# Editing a minibinder against a DUF3717 domain-containing protein

The target is a DUF3717 domain-containing protein from Burkholderiaceae.

Target sequence: MTVYTIEQVEAAINYWRVHDATGEDAALCASARVLADVYGLMIYHHASSVSAGTFTAEQLRAVEVGLTQAAQSSGH

Starting binder: NNEEEREKKLAEKAIKIAENFLPLIKSGEYELTSRRLNVIEVIMESAGEKVKRYGKKLGEKFKELMKEFYKEIKKRLPGSSEVKEFEDFLKKLL

Computed backbone of the complex, before any changes:
Amino acid sequence: MTVYTIEQVEAAINYWRVHDATGEDAALCASARVLADVYGLMIYHHASSVSAGTFTAEQLRAVEVGLTQAAQSSGH
Amino acid sequence: NNEEEREKKLAEKAIKIAENFLPLIKSGEYELTSRRLNVIEVIMESAGEKVKRYGKKLGEKFKELMKEFYKEIKKRLPGSSEVKEFEDFLKKLL
């Protein structure tokens, strides 16, 4: 079972916020907005992590893409 | 119908999330940093969209909460360019 830390959720949200500059705020911001629901519940419950099993399909895609893109390195 | 009731509950939840967030910032349990300000903006934008759909009374409560957030952010990150950006963001949101 995949578990995401609050810092990972934050990183994914920051990725999508940066990439919402295309002028399609509703389309690109949707990924950030679905993750905002996750983050808000984590704050409400004082949770430092959350299980992927609780995510909707949109939330799962948003966090996985956001983390992959945020973790992209300039290495090799 | 069930869709409308579900969306109203989401708007009420968004207000509750903001209400829970504020005391955590005031107490220092939630460390307010410039990076986290970006996350807060996304959360508040999402909450604002939900709240605006479901009534003037919820919208007024949300505006008061956002003013409280601005006061706390300004107190904790004085003189940062991120505070000015957050202020501009709130003007657009409200």
């Amino acid at each position: 079972m995949t578990v995401y830390t609050i810092e990972q959720v934050e990183a994914a949200i920051n990725y999508w916020r940066v990439h919402d500059a295309t002028g399609e705020d509703a389309a690109l911001c949707a990924s950030a907005r679905v993750l905002a629901d996750v983050y808000g519940l984590m704050i409400y419950h004082h949770a430092s992590s959350v299980s992927a099993g609780t995510f909707t399909a949109e939330q799962l895609r948003a966090v996985e893409v956001g983390l992959t893109q945020a973790a992209q390195s300039s290495g090799h | 119908n069930n869709e409308e009731e579900r969306e109203k509950k989401l708007a009420e939840k968004a207000i509750k999330i903001a209400e829970n967030f504020l005391p955590l910032i005031k107490s220092g349990e939630y460390e307010l940093t410039s990076r986290r300000l970006n996350v807060i903006e996304v959360i508040m934008e999402s909450a604002g969209e939900k709240v605006k759909r479901y009534g003037k009374k919820l919208g007024e409560k949300f505006k008061e909460l956002m003013k409280e957030f601005y006061k706390e952010i300004k107190k904790r990150l004085p003189g940062s360019s991120e505070v000015k950006e957050f202020e501009d963001f709130l003007k657009k949101l409200l």

All structures and binding effects here were predicted by computation, not measured in a lab.

## F21Y and R36K

Predicted affinity decreased with F21Y and R36K, so the starting design remained the baseline. Binder Phe21, on helix 1, had rested against target Tyr39 and Ile43, while binder Arg36, on helix 2, formed a salt bridge with target Glu10. The mutant could not be placed reliably, leaving its contacts unknown. Either the added hydroxyl or the loss of arginine's broad charged group could have been responsible.

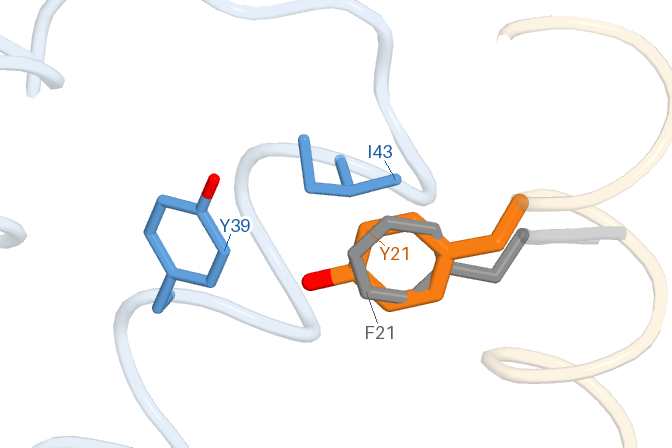
F21Y near target Tyr39 and Ile43, with the old side chain gray, the new one orange and target residues blue. Only one of the repeated predictions is pictured each time, with dashes for its possible hydrogen bonds; the text goes by what most predictions agree on, which may be fewer bonds.

## K13L and K50R

K13L with K50R increased predicted affinity and became the baseline. On binder helix 1, Leu13 kept the lysine's contact with target Leu41, plausibly a better match for that nonpolar neighbor. On helix 2, Arg50 preserved the salt bridge to target Asp37, with more hydrogen-bond donors to offer. Binder Ile17 also gained contact with target Tyr44. Neither edit was tested alone.

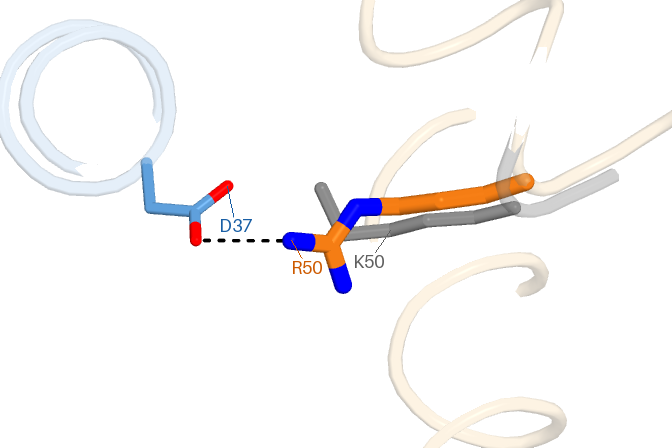
K50R beside target Asp37.

## I43V and E45K

Predicted affinity increased with I43V and E45K, and both helix 2 edits were carried forward. The smaller binder Val43 still sat against target Ala36 and Tyr39, and Lys45 touched target Leu28 as the glutamate had. Binder Glu41 actually lost its salt bridge to target Arg17, so the contacts don't explain the gain.

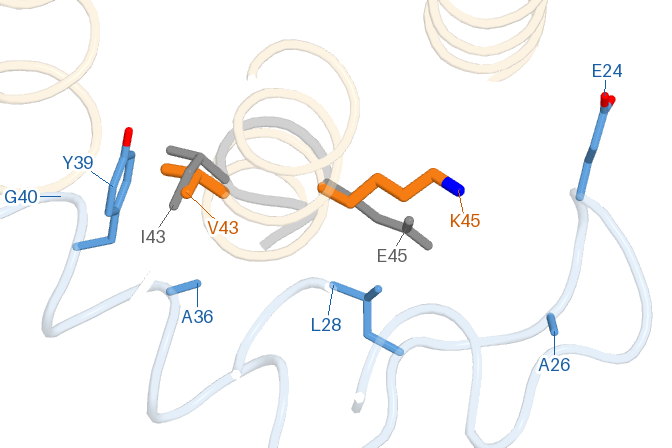
I43V and E45K with target Glu24, Ala26, Leu28, Ala36, Tyr39 and Gly40.

## L24M and A47F

The L24M and A47F mutant showed an increase in predicted affinity and took over as baseline. Binder Leu24, on helix 1, had contacted target His46, and the longer, flexible methionine reached target Ile43 as well. On helix 2, Ala47 had made no lasting contact, whereas Phe47 grazed target Ala36, Asp37 and Gly40. The added nonpolar coverage may have outweighed binder Phe21 losing touch with target Tyr39.

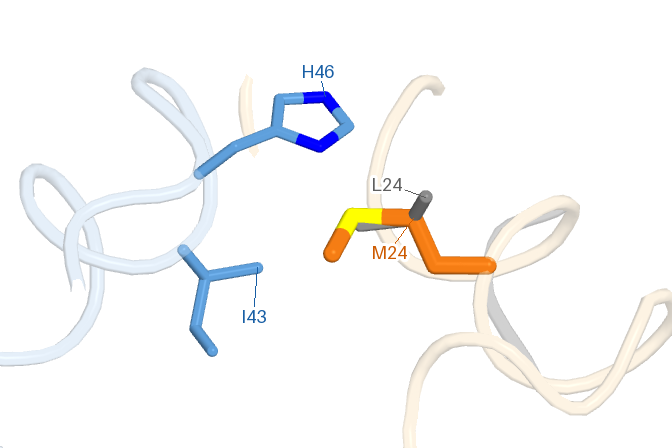
L24M next to target Ile43 and His46.

## E3Y and R35S

E3Y and R35S left predicted affinity essentially unchanged, and the baseline stayed. Binder position 3, on helix 1, had no steady partner with either side chain. At position 35, on helix 2, arginine and serine both just brushed target Asn14. Binder Glu49 lost its salt bridge to target Arg33 at no evident net cost.

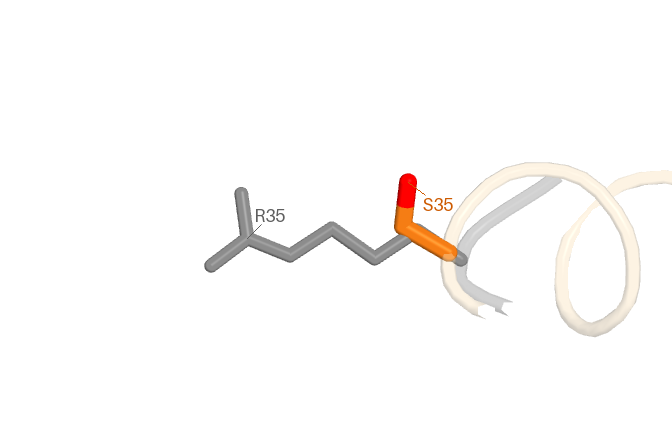
R35S, with no target residue close enough to be drawn.

## I40L and S46A

With I40L and S46A, predicted affinity decreased, and the pair was dropped. Binder position 40, on helix 2, made no consistent target contact before or after. Further along, Ser46 had lightly touched target Leu28, Arg33 and Ala36, while alanine settled against Arg33 alone. The lost hydroxyl or altered packing within the binder might have mattered, but the contacts give no clear cause.

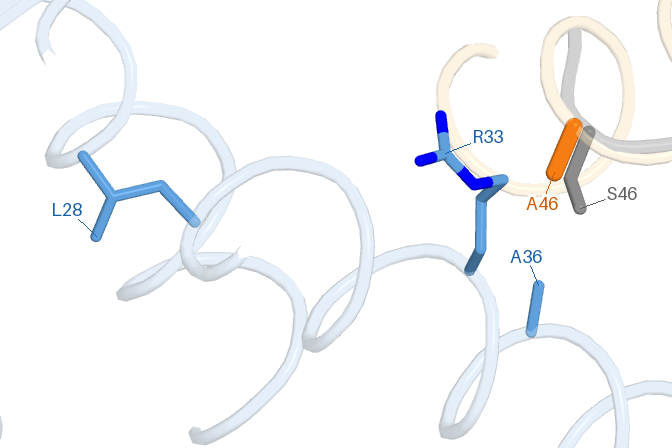
S46A among target Leu28, Arg33 and Ala36.

## F21L and N38D

Combining F21L with N38D decreased predicted affinity, so neither was kept. Binder Leu21 still met target Ile43, though without phenylalanine's broad ring. On helix 2, binder Asp38 retained the asparagine's contact with target Arg17 and added a salt bridge. That attractive charge pairing was not enough to make the mutant better overall.

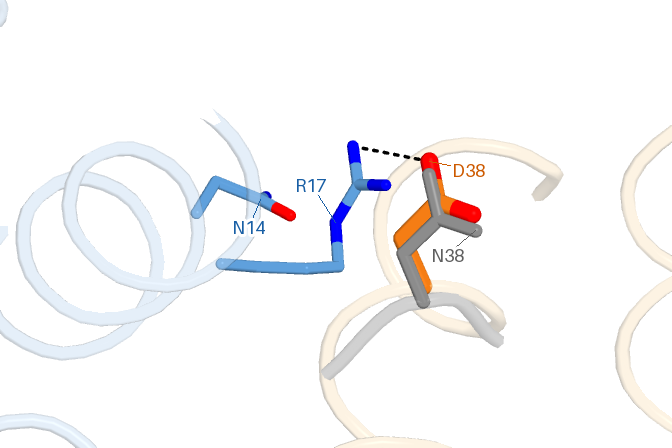
N38D near target Asn14 and Arg17.

## Y30R and V39N

Predicted affinity decreased sharply for Y30R with V39N, and the baseline held. Binder Tyr30, in a loop, had hydrogen-bonded to target Tyr39 and lain against both it and target Ile43. Binder Val39, on helix 2, had nestled among target Glu10, Ile13 and Tyr39. No dependable bound arrangement emerged for the mutant. Putting charged and polar groups on this largely nonpolar patch was probably costly.

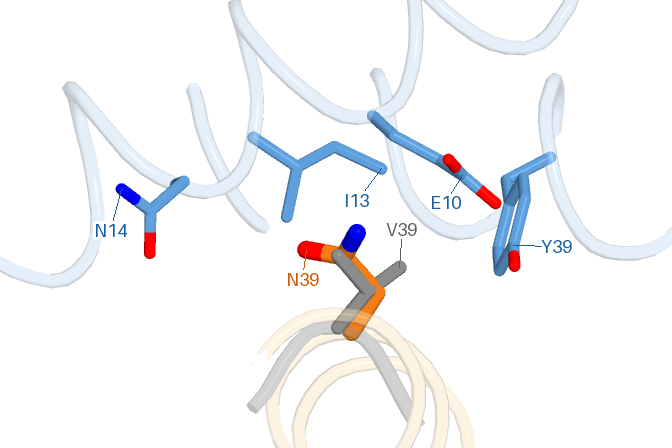
V39N with target Glu10, Ile13, Asn14 and Tyr39.

## V39L and K45I

V39L and K45I brought a decrease in predicted affinity and were discarded. Binder Leu39 kept valine's partners and also reached target Asn14, while Ile45 preserved the contact with target Leu28. Binder Ile17 picked up target Leu41, but binder Arg36 lost its close packing with target Glu10. Leucine may have crowded its site, although removing the lysine's charge could also have hurt.

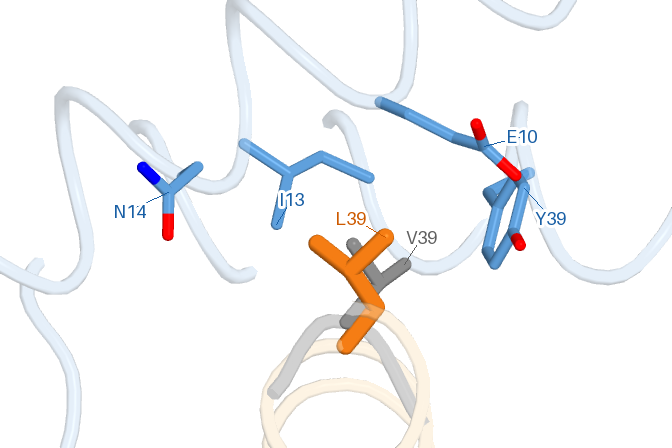
V39L amid target Glu10, Ile13, Asn14 and Tyr39.

## N38Y and E41I

There was no real change in predicted affinity with N38Y and E41I, so the baseline was retained. Binder Tyr38 lay against target Arg17, as the asparagine had. Binder Glu41, also on helix 2, had already lost its partner, and isoleucine found none. Both positions appeared tolerant of these substitutions.

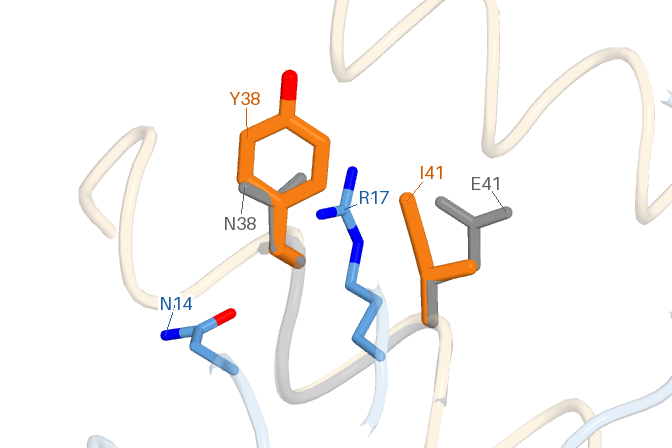
N38Y and E41I near target Asn14 and Arg17.

## F21L and N38Y

Pairing F21L with N38Y decreased predicted affinity, and the mutant was set aside. Binder Leu21 still contacted target Ile43, and binder Tyr38 still contacted target Arg17. N38Y had been tolerated alongside E41I, whereas both F21L mutants fell behind. That points to F21L, perhaps because leucine fills the space less fully than an aromatic ring.

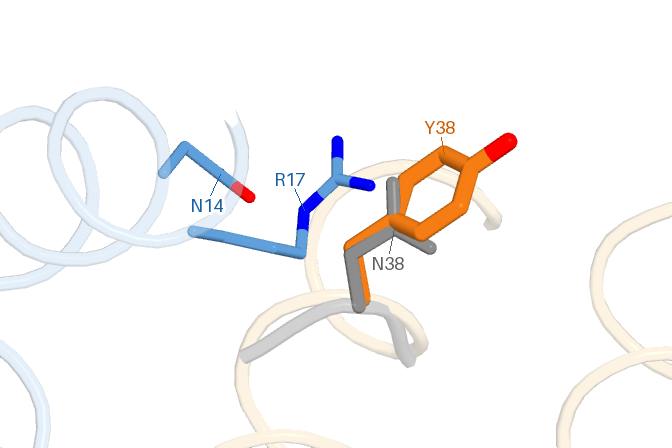
N38Y alongside target Asn14 and Arg17.

## I17K and V43A

Predicted affinity decreased when I17K joined V43A, and both were rejected. Binder Ile17, on helix 1, had covered target Gly40 and Tyr44. Lysine kept Gly40 and gave up Tyr44, gaining target Leu41 and a salt bridge to target Asp37. Binder Ala43 only skimmed target Ala36 and Tyr39, where valine had fitted snugly. Binder Phe21 gained target Tyr39 and Gly40, and binder Phe47 pressed closer to target Ala36, but these gains apparently could not replace the lost nonpolar packing.

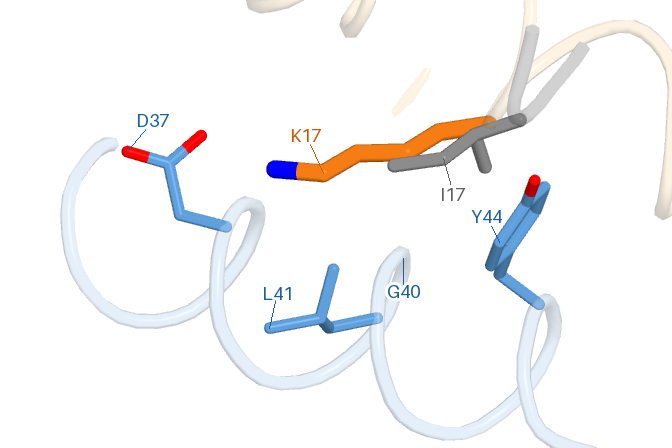
I17K with target Asp37, Gly40, Leu41 and Tyr44.

## V39P and R50G

V39P plus R50G caused a large decrease in predicted affinity, leaving the baseline in place. The edits removed the binder valine seated against target Glu10, Ile13 and Tyr39, and the arginine paired with target Asp37. The mutant's position on the target was too uncertain to assign contacts. Proline and glycine both tend to destabilize helices, so helix 2 itself may have suffered.

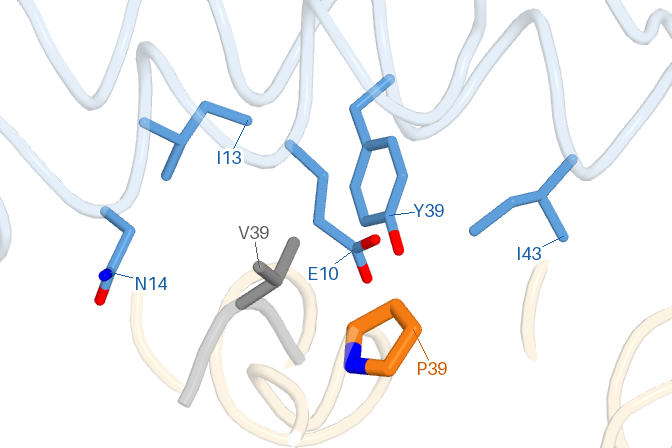
V39P near target Glu10, Ile13, Asn14, Tyr39 and Ile43.

## R35T and R36Y

With R35T and R36Y, predicted affinity decreased steeply, and neither was adopted. Binder Thr35 made firmer contact with target Asn14, but Tyr36 only grazed target Glu10 and Tyr39, forfeiting the Glu10 salt bridge.

Contacts shifted elsewhere too. Binder Arg6 paired with target Asp37, binder Leu13 and Lys16 replaced Asn20 against target Tyr44, and binder Met24 and Glu29 let go of target His46. Since serine had been tolerated at position 35, losing Arg36 is the likelier cause.

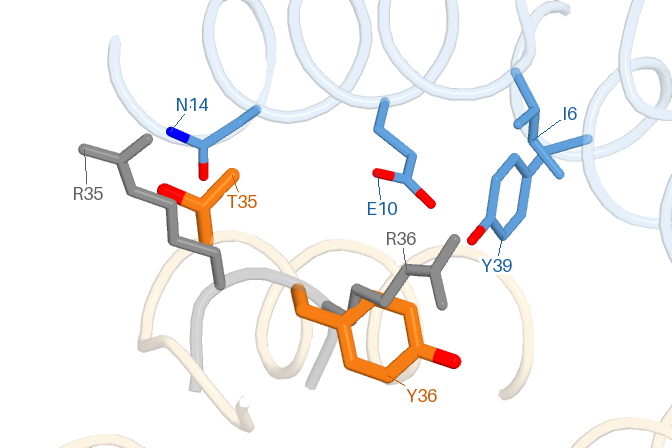
R36Y and R35T with target Ile6, Glu10, Asn14 and Tyr39.

## N38H and F47R

A large decrease in predicted affinity followed N38H and F47R, so the baseline stood. Binder His38 stayed against target Arg17 and added a hydrogen bond. Binder Arg47 traded phenylalanine's light contacts with target Ala36, Asp37 and Gly40 for a salt bridge to Asp37. The new bonds don't explain the drop. Possibly Arg47 competed with binder Arg50 for Asp37, or brought charge into a partly nonpolar site.

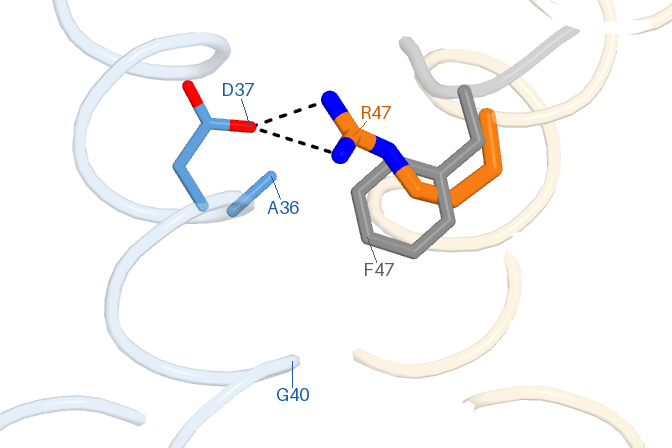
F47R beside target Ala36, Asp37 and Gly40.

## E29M and E85A

Predicted affinity held about level with E29M and E85A, which were not carried forward. In the binder's loop, Met29 exchanged glutamate's hydrogen bond to target His46 for a glancing touch. On helix 4, Ala85 lost glutamate's faint contact with target Arg17. Both interactions seemed dispensable.

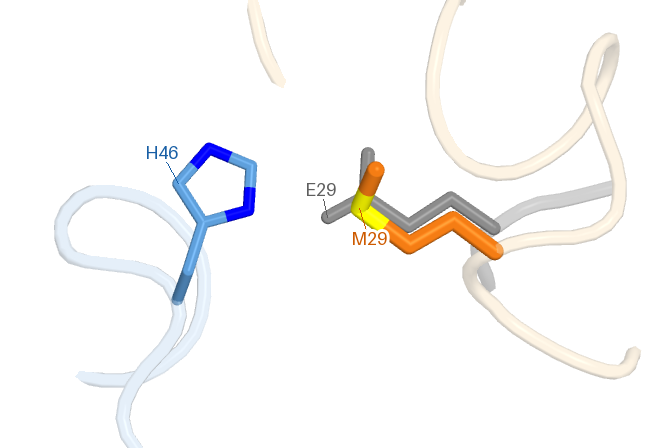
E29M next to target His46.

## The resulting design

The best design carried K13L, L24M, I43V, E45K, A47F and K50R. Its predicted affinity was far higher than the starting binder's, and its interface was modelled with confidence.

Final binder: NNEEEREKKLAELAIKIAENFLPMIKSGEYELTSRRLNVIEVVMKSFGERVKRYGKKLGEKFKELMKEFYKEIKKRLPGSSEVKEFEDFLKKLL

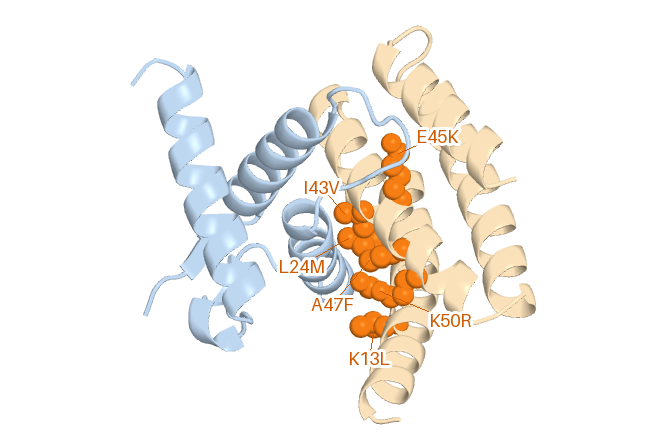
The whole final complex, with the target pale blue, the binder pale orange and side chains that differ from the start as orange spheres.

## What this target wants from a binder

The predictions favor well-fitted nonpolar side chains over target Ile13, Ala36, Tyr39, Gly40, Ile43 and Tyr44. On the binder, that means compact valines at 39 and 43, Val42 against target Ile13, Arg17 and Ala32, branched Ile17, aromatic Phe21 and flexible Met24. Binder Tyr30 supplies both a ring and a hydrogen bond to target Tyr39, and Leu13 and Phe47 were also part of improved mutants. Because edits came in pairs, these individual preferences are inferences.

Around that patch, the predictions favor binder arginines at 36 and 50, facing target Glu10 and Asp37. Binder Asn20 against target Tyr44, Lys45 against target Leu28, and salt bridges from binder Glu49 to target Arg33 and binder Lys92 to target Asp25 extend the modelled interface. Binder positions 3, 29, 35, 38, 41 and 85 appear to offer some freedom.

The predictions argue against replacing binder Phe21, Tyr30 or Arg36, making position 39 larger or polar, shrinking 43 to alanine, putting positive charge at 17 or 47, and placing proline or glycine in helix 2. They also counsel against judging an edit by a new salt bridge alone, since mutants that gained one repeatedly had lower predicted affinity.